User: The target is a C2 domain-containing protein from seed plants, possibly just one domain of it, and the binder is an 82-residue minibinder.

Target: MVHGKLEVLLVSAKGLEDTDFLNNMDPFVILTCRTQEQKSSVANGAGSEPEWNETFVFTVSDDTPQLHLKIMDSDLTNDDFVGEATIPLEAVFQEGSLPPAVHPVVKEEKYCGEVKLALTFTPAAETRHRPDDNEEGPPYSSWS

Starting binder: DKKKKKKKKEKRRRRYDSMADMLEERIEPFRYYRRKGSSYYYYYADQYRLLERFYQKESEETGAPNPRVEKRLAEFYNLLNQ

Backbone model:
Amino acid sequence: MVHGKLEVLLVSAKGLEDTDFLNNMDPFVILTCRTQEQKSSVANGAGSEPEWNETFVFTVSDDTPQLHLKIMDSDLTNDDFVGEATIPLEAVFQEGSLPPAVHPVVKEEKYCGEVKLALTFTPAAETRHRPDDNEEGPPYSSWS
Amino acid sequence: DKKKKKKKKEKRRRRYDSMADMLEERIEPFRYYRRKGSSYYYYYADQYRLLERFYQKESEETGAPNPRVEKRLAEFYNLLNQ
Repeated sequence: MVHGKLEVLLVSAKGLEDTDFLNNMDPFVILTCRTQEQKSSVANGAGSEPEWNETFVFTVSDDTPQLHLKIMDSDLTNDDFVGEATIPLEAVFQEGSLPPAVHPVVKEEKYCGEVKLALTFTPAAETRHRPDDNEEGPPYSSWS
Repeated sequence: DKKKKKKKKEKRRRRYDSMADMLEERIEPFRYYRRKGSSYYYYYADQYRLLERFYQKESEETGAPNPRVEKRLAEFYNLLNQ
């Protein structure tokens, strides 16, 4: 097992379903990796299109199966569940870094919008020989 | 009453647009990494399967299929079988 740091850049979400008909959501995200939990700031007044641009760091091993992401709506009385996403980690352990990508948000087996994040895994091992693969990520400009 | 129906239709349309956009955005990255021989393209294949499942569930429950989502699903399916 290789231990290291998983960096999660939580960028934004959009198309989130309102928790009630008033449409003034204040979304925040709870990220969970095994037993480790971290929370984003609240995107006050962002409604269905919050932007966070926040980085979270988890200490993980490369056999960690997934990152869980829960979106909550911060309310004066109670926080309401908006939806969740499960992001498999096998690819980031193999590739080292995954470019920003959009993931489906789900509530009660229904599609409830999307969330955008990027992943980077940095092994804790001292010296490593990596393949010299310095190509840029996929051409994101192919979709403007 | 009509306002509620209109809001539900608008929300469903936004979900379908989001699904179609996600599928479309994954086509070129999938081709790129597969052409390079990188296993990273499996990441996009897994997301395609997830979106297909959710679209099938949504369209069956509402009886409201979406030609744009279906077109993008078919495109990605063809890519997976190349």

Where do they meet?

Advisor: Two binder helices lie across target strands that carry H103, P104, V106 and Y111, reaching the short target helix around E95 and loops bearing E17 and E109. All structures and changes in binding here are computed, not measured. Each variant is compared with the parent sequence, the best design up to that point.

User: Consider S38->A with K57->F. The binder's loop residue S38 hydrogen-bonds to target E95, and K57, on its second helix, forms a salt bridge with target E109. Does predicted binding rise, fall or hold?

Advisor: It falls in the prediction, so the parent sequence stays. Neither new side chain keeps a lasting contact. Both lack a polar partner for glutamate, which probably outweighs new contacts elsewhere with target K14 and P99.

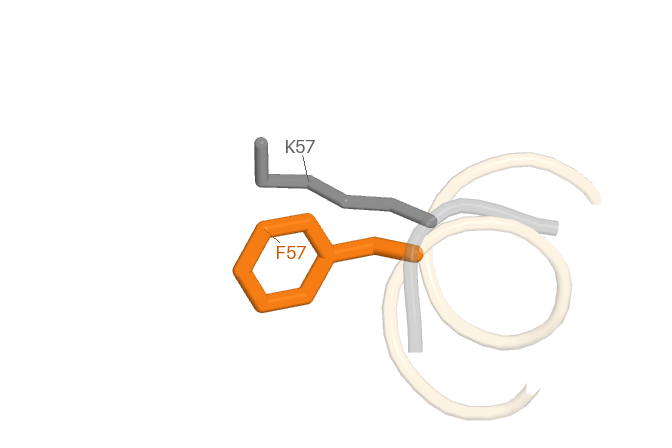
K57->F, with no target residue near enough to draw; close-ups show old side chains in gray, new ones in orange and target residues in blue. Here and below, any dashes link polar atoms that lie close in one sampled model; the discussion ignores those that don't recur across predictions.

User: Is the target predicted to be bound less tightly after K57->R alone, at that same bridge to target E109?

Advisor: No, about equally tightly in the model, and the substitution is not kept. Arginine preserves the salt bridge and rests against E109, so either positive side chain seems to serve.

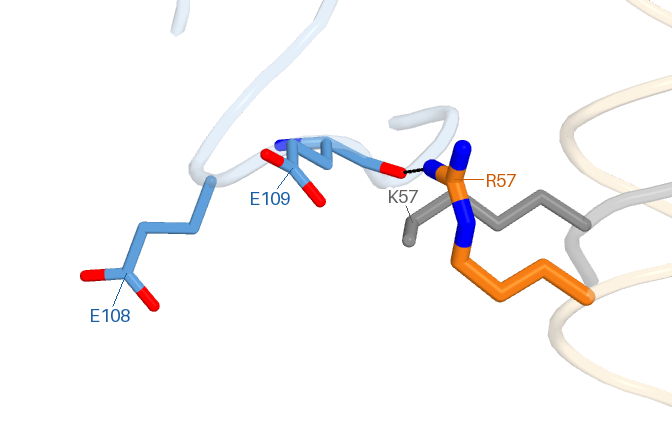
K57->R beside target E108 and E109.

User: Judge Q47->N. This second-helix glutamine hydrogen-bonds to target H103. Does modelled binding drop?

Advisor: No, predicted binding climbs, and this becomes the parent sequence. N47 lies against target P104 instead. The binder repositions, bringing its Y33 against target E95 while its S38 and S39 lose hydrogen bonds to E95 and Q94. The shorter amide may let the helix seat better.

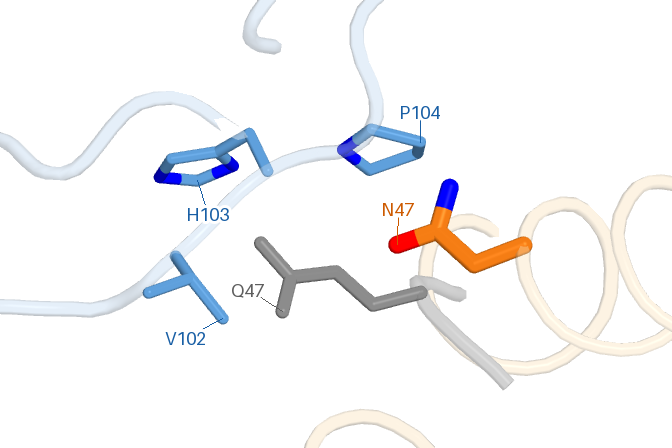
Q47->N beside target V102, H103 and P104.

User: R15, on the first helix, bridges to target E17 and touches Y111, while F54, on the second, covers target K110 and Y111. After R15->M with F54->L, is binding expected to go down?

Advisor: Yes, the computed fall is large, and the variant is dropped. Neither replacement holds the target, and the binder moves, losing contacts with target A91, E95 and P104. The missing charge, the missing ring or both could be responsible.

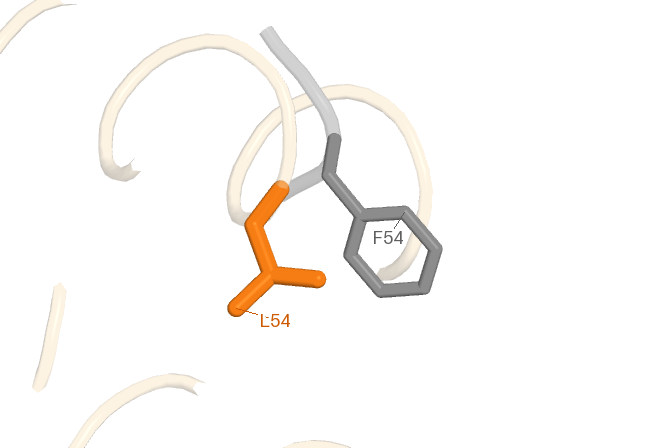
F54->L, with no target residue near enough to draw.

User: Say whether Y43->V with L50->I hurts or helps. On the second helix, Y43 contacts target P88 and H103, hydrogen-bonding to the latter, and L50 touches target P104 and V106.

Advisor: The pair is predicted to hurt badly. V43 only grazes target A91 and H103, and I50 keeps P104 but not V106. Valine lacks tyrosine's reach and hydroxyl, and both replacements branch near the backbone, which may suit a helix poorly.

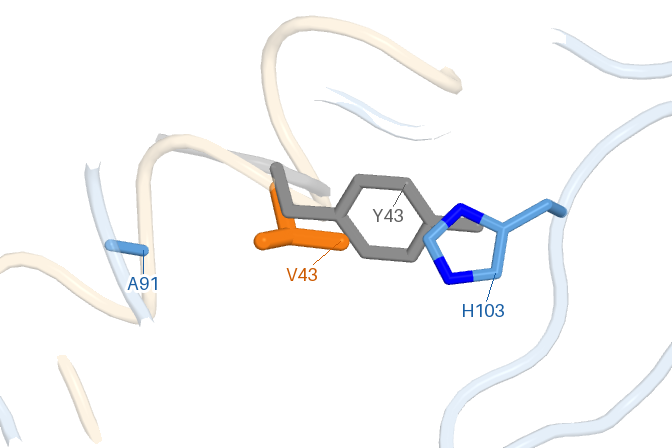
Y43->V beside target A91 and H103.

User: Does a variant with K11->Y and Y43->K retain less predicted affinity than the parent sequence? First-helix K11 just brushes target D18, and Y43 has those P88 and H103 contacts.

Advisor: Yes, much less is expected. Binder Y11 and K8 reach target F21, while K43 keeps P88 but loses H103. Lysine has length but no ring to lay against histidine, a plausible cause, though Y11 may contribute.

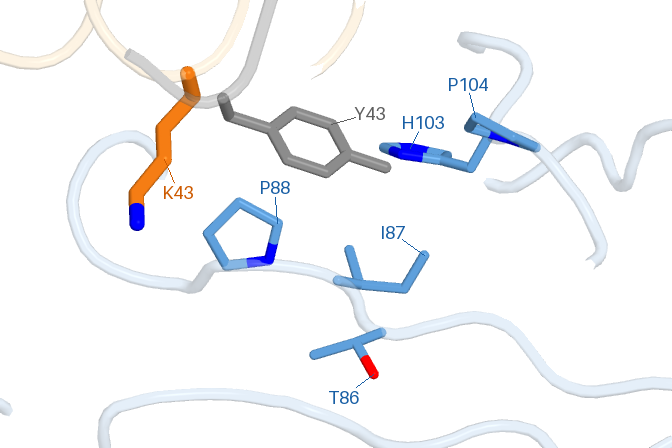
Y43->K beside target T86, I87, P88, H103 and P104.

User: Consider Y33->L with L50->Q. First-helix Y33 leans on target A91 and E95, and L50 on target P104 and V106. What happens to computed binding?

Advisor: The model lowers it sharply. L33 loses its hold and Q50 hardly reaches P104. A polar amide is probably a poor match for proline and valine, and a new salt bridge from binder E25 to target K14 does not rescue the pair.

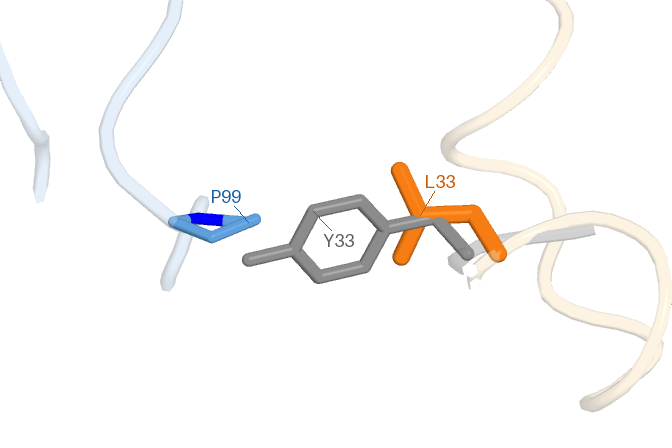
Y33->L beside target P99.

User: Will modelled binding be looser after K7->N with F54->I? K7, early in the first helix, skims target F21, and F54 lies over target K110 and Y111.

Advisor: Yes, far looser by prediction. The model cannot place this binder reliably, so its contacts are unknown. Losing the aromatic ring is a suspect, but the substitutions cannot be separated.

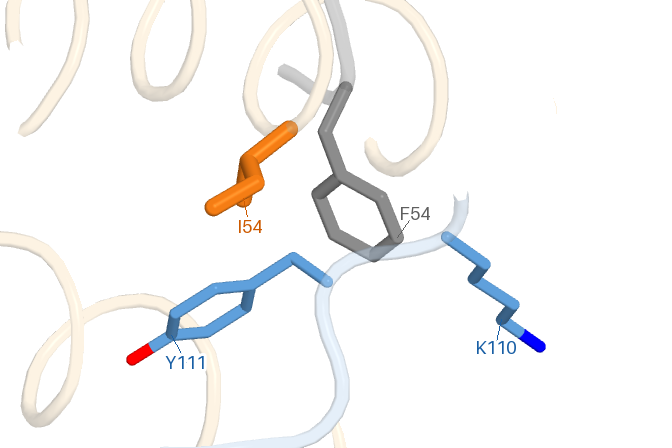
F54->I, overlaid on the parent's pose, beside target K110 and Y111.

User: Judge R15->N with Y33->N. R15 engages target E17 and Y111, and Y33 target A91 and E95. Is binding expected to drop?

Advisor: Yes, the predicted drop is steep, again without a trustworthy arrangement of the complex. Asparagine offers neither arginine's charge and reach nor tyrosine's broad face, so the first helix may lose support at two distant points.

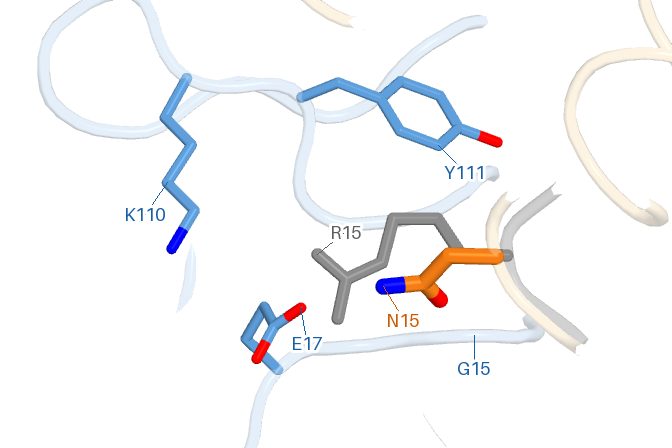
R15->N, overlaid on the parent's pose, beside target G15, E17, K110 and Y111.

User: S39, at the start of the second helix, now hydrogen-bonds to target E90, and Y43 meets target P88 and H103. After S39->W with Y43->T, does predicted binding go down?

Advisor: Yes, a long way in the model. The binder shifts, W39 lies along target E90 and Q94, and binder S38 regains its bond to E95, but T43 makes no lasting contact. Three different replacements of Y43 now accompany large losses, which implicates the tyrosine, though none is made alone.

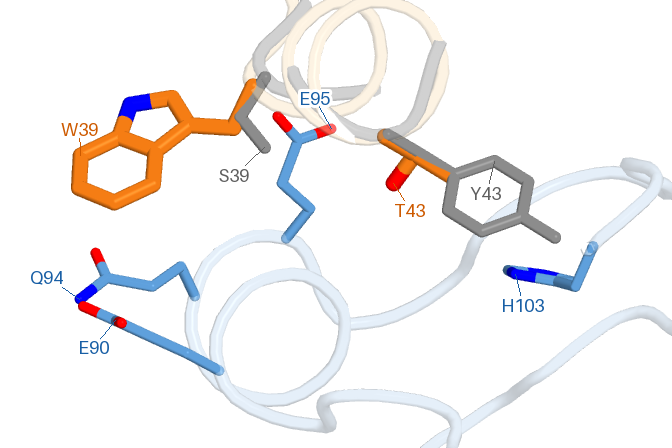
Y43->T and S39->W beside target E90, Q94, E95 and H103.

User: Say whether K7->E with N47->H hurts or helps. K7 skims target F21, and N47 rests on target P104.

Advisor: It hurts predicted binding greatly, so N47 stays. E7 has no stable partner, H47 still meets P104, and binder Y33 loses target E95. These contacts do not explain so large a loss.

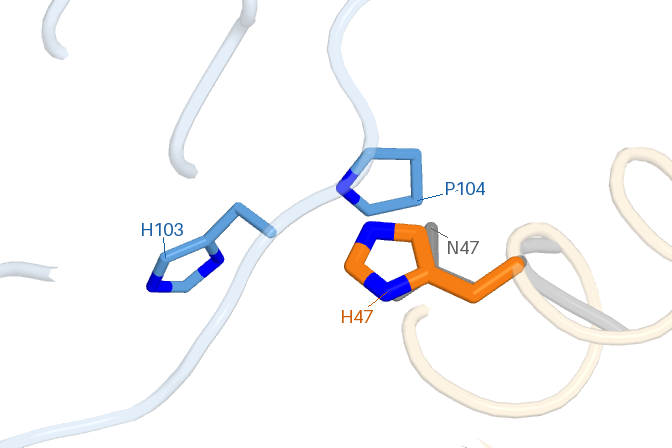
N47->H beside target H103 and P104.

User: Does K11->A with R26->I retain less predicted affinity? K11 brushes target D18, and R26, also on the first helix, hydrogen-bonds to the backbone of target V102.

Advisor: No, its computed affinity is far higher, and it becomes the parent sequence. A11 only grazes target E17, and I26 target V102, but the binder resettles. Its S18 gains a backbone hydrogen bond with target Y111, and its E25 bridges to target K14 and touches V102, while its M22 and Y33 lose target E114 and E95. Removing two long positive side chains may allow a better fit, though neither substitution can take the credit alone.

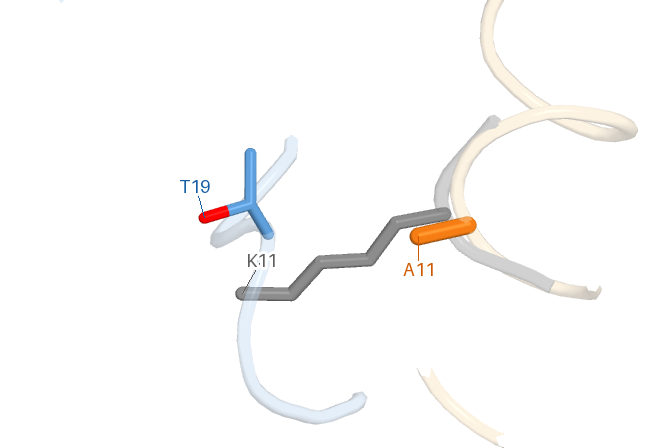
K11->A beside target T19.

User: Consider K7->A, where the lysine now has no consistent target contact. Does computed binding rise, fall or hold?

Advisor: It roughly holds in the prediction, and the parent sequence stays. Alanine makes no lasting contact either, suggesting that this position lies outside the working interface.

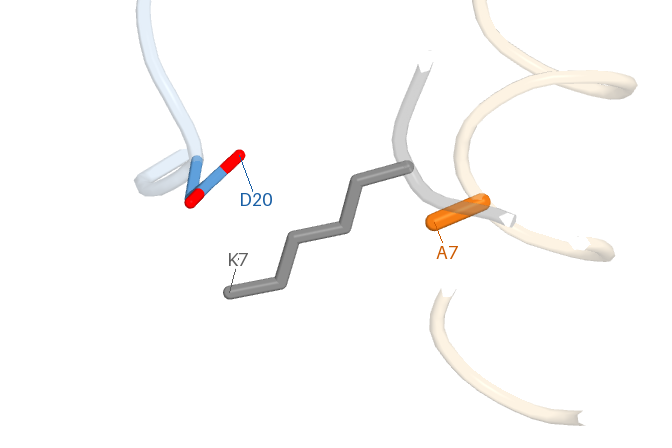
K7->A beside target D20.

User: Is the target expected to be bound less tightly after S18->M? This first-helix serine nestles against target Y111, with both backbone and side-chain hydrogen bonding.

Advisor: Yes, much less tightly in the model. M18 touches target K14, G15, Y111 and E114 and keeps the backbone bond, but the other hydrogen bond goes, and binder R15 loses target E17 and Y111. The extra bulk probably displaces R15, so touching more residues need not mean fitting better.

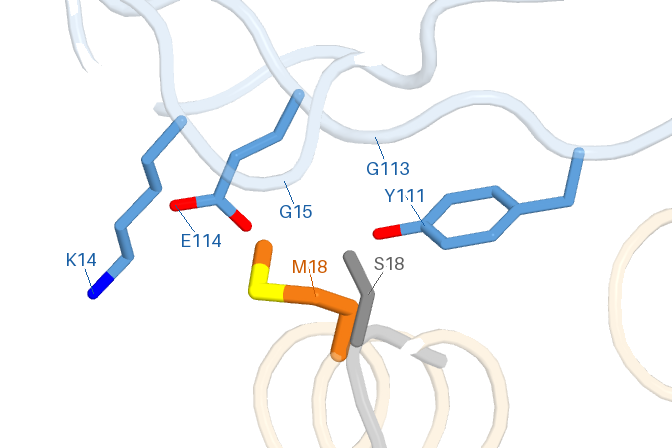
S18->M beside target K14, G15, Y111, G113 and E114.

User: Judge L51->E with F54->H. Second-helix L51 touches target Y111, and F54 now spans target V106, E109, K110 and Y111. Does modelled binding drop?

Advisor: Yes, it is predicted to drop heavily. E51 still meets Y111, and H54 keeps V106 and Y111 and hydrogen-bonds to the E109 backbone. However, binder S18 loses its backbone bond, E25 leaves target V102, and R53 loses a bridge to target E109. This patch likely prefers nonpolar cover to a charge and a polar ring.

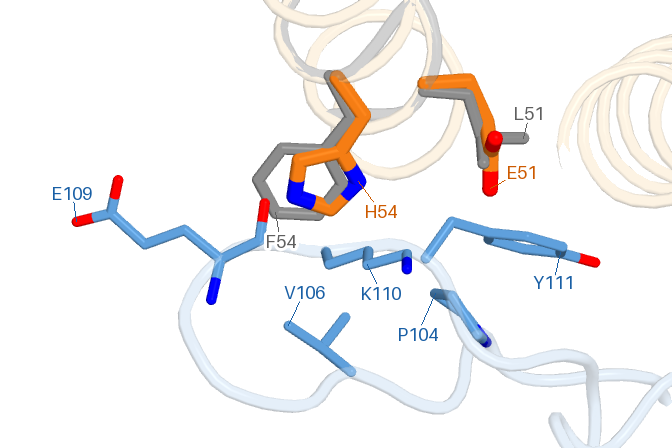
F54->H and L51->E beside target P104, V106, E109, K110 and Y111.

User: K36, at the end of the first helix, forms a salt bridge with target E95. After K36->A, is binding predicted to go down?

Advisor: Yes, modelled binding goes down, and K36 stays. Alanine makes no lasting contact, and since this is the only substitution, the lost bridge is the likely reason.

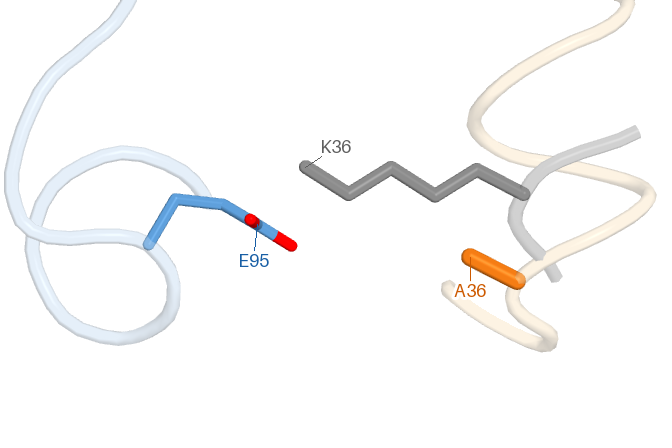
K36->A beside target E95.

User: Say whether K36->R with Y44->F hurts or helps. K36 bridges to target E95, and second-helix Y44 lightly touches target A101.

Advisor: The pair helps predicted binding and becomes the parent sequence. R36 keeps the bridge and F44 settles against A101, although binder R53 loses its bridge to target E109. Arginine may pair better with glutamate, or shedding a hydroxyl may suit the nonpolar alanine, or both.

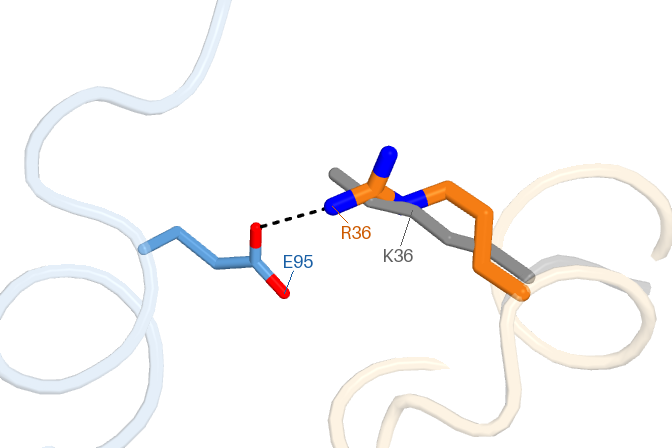
K36->R beside target E95.

User: Which design is best overall, and what does this target want from a binder?

Advisor: That last variant is best, carrying K11->A, R26->I, K36->R, Y44->F and Q47->N. It is predicted to bind far better than the start, with a confidently modelled interface.

Final binder: DKKKKKKKKEARRRRYDSMADMLEEIIEPFRYYRRRGSSYYYYFADNYRLLERFYQKESEETGAPNPRVEKRLAEFYNLLNQ

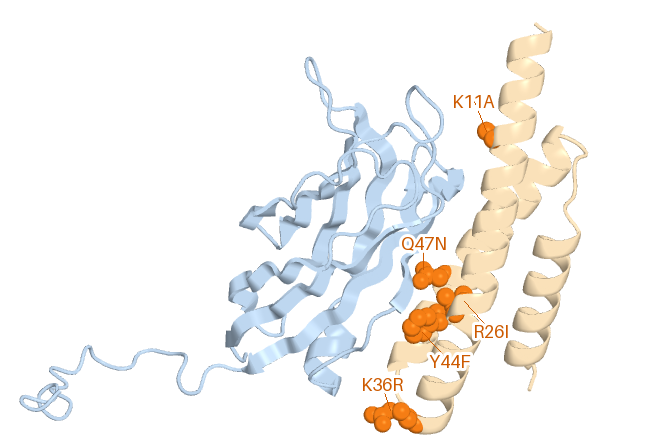
The final complex, with the target in pale blue, the binder in pale orange and side chains that differ from the start as orange spheres.

The predictions favor nonpolar cover for target P104, V106 and Y111, supplied by binder M19, M22, L50, L51 and F54. They favor tyrosine at binder 43 for target P88 and H103, with Y40 and F44 covering target A91, L98 and A101. Two tight spots appear to suit short polar side chains: binder S18 at target Y111, and binder N47 at target P104.

Around this core, the modelled interface pairs opposite charges: binder R15 with target E17, E25 with target K14, and a positive residue at 36 with target E95. Binder S38 and S39 add hydrogen bonds to target E95 and Q94, and A11 with I26 is favored over the original positive pair.

The predictions argue most directly against bulk at binder 18 and against removing the charge at 36. With less certainty, because those substitutions come in pairs, they also argue against replacing R15, Y33, Y43 or F54, and against polar side chains at 50 and 51.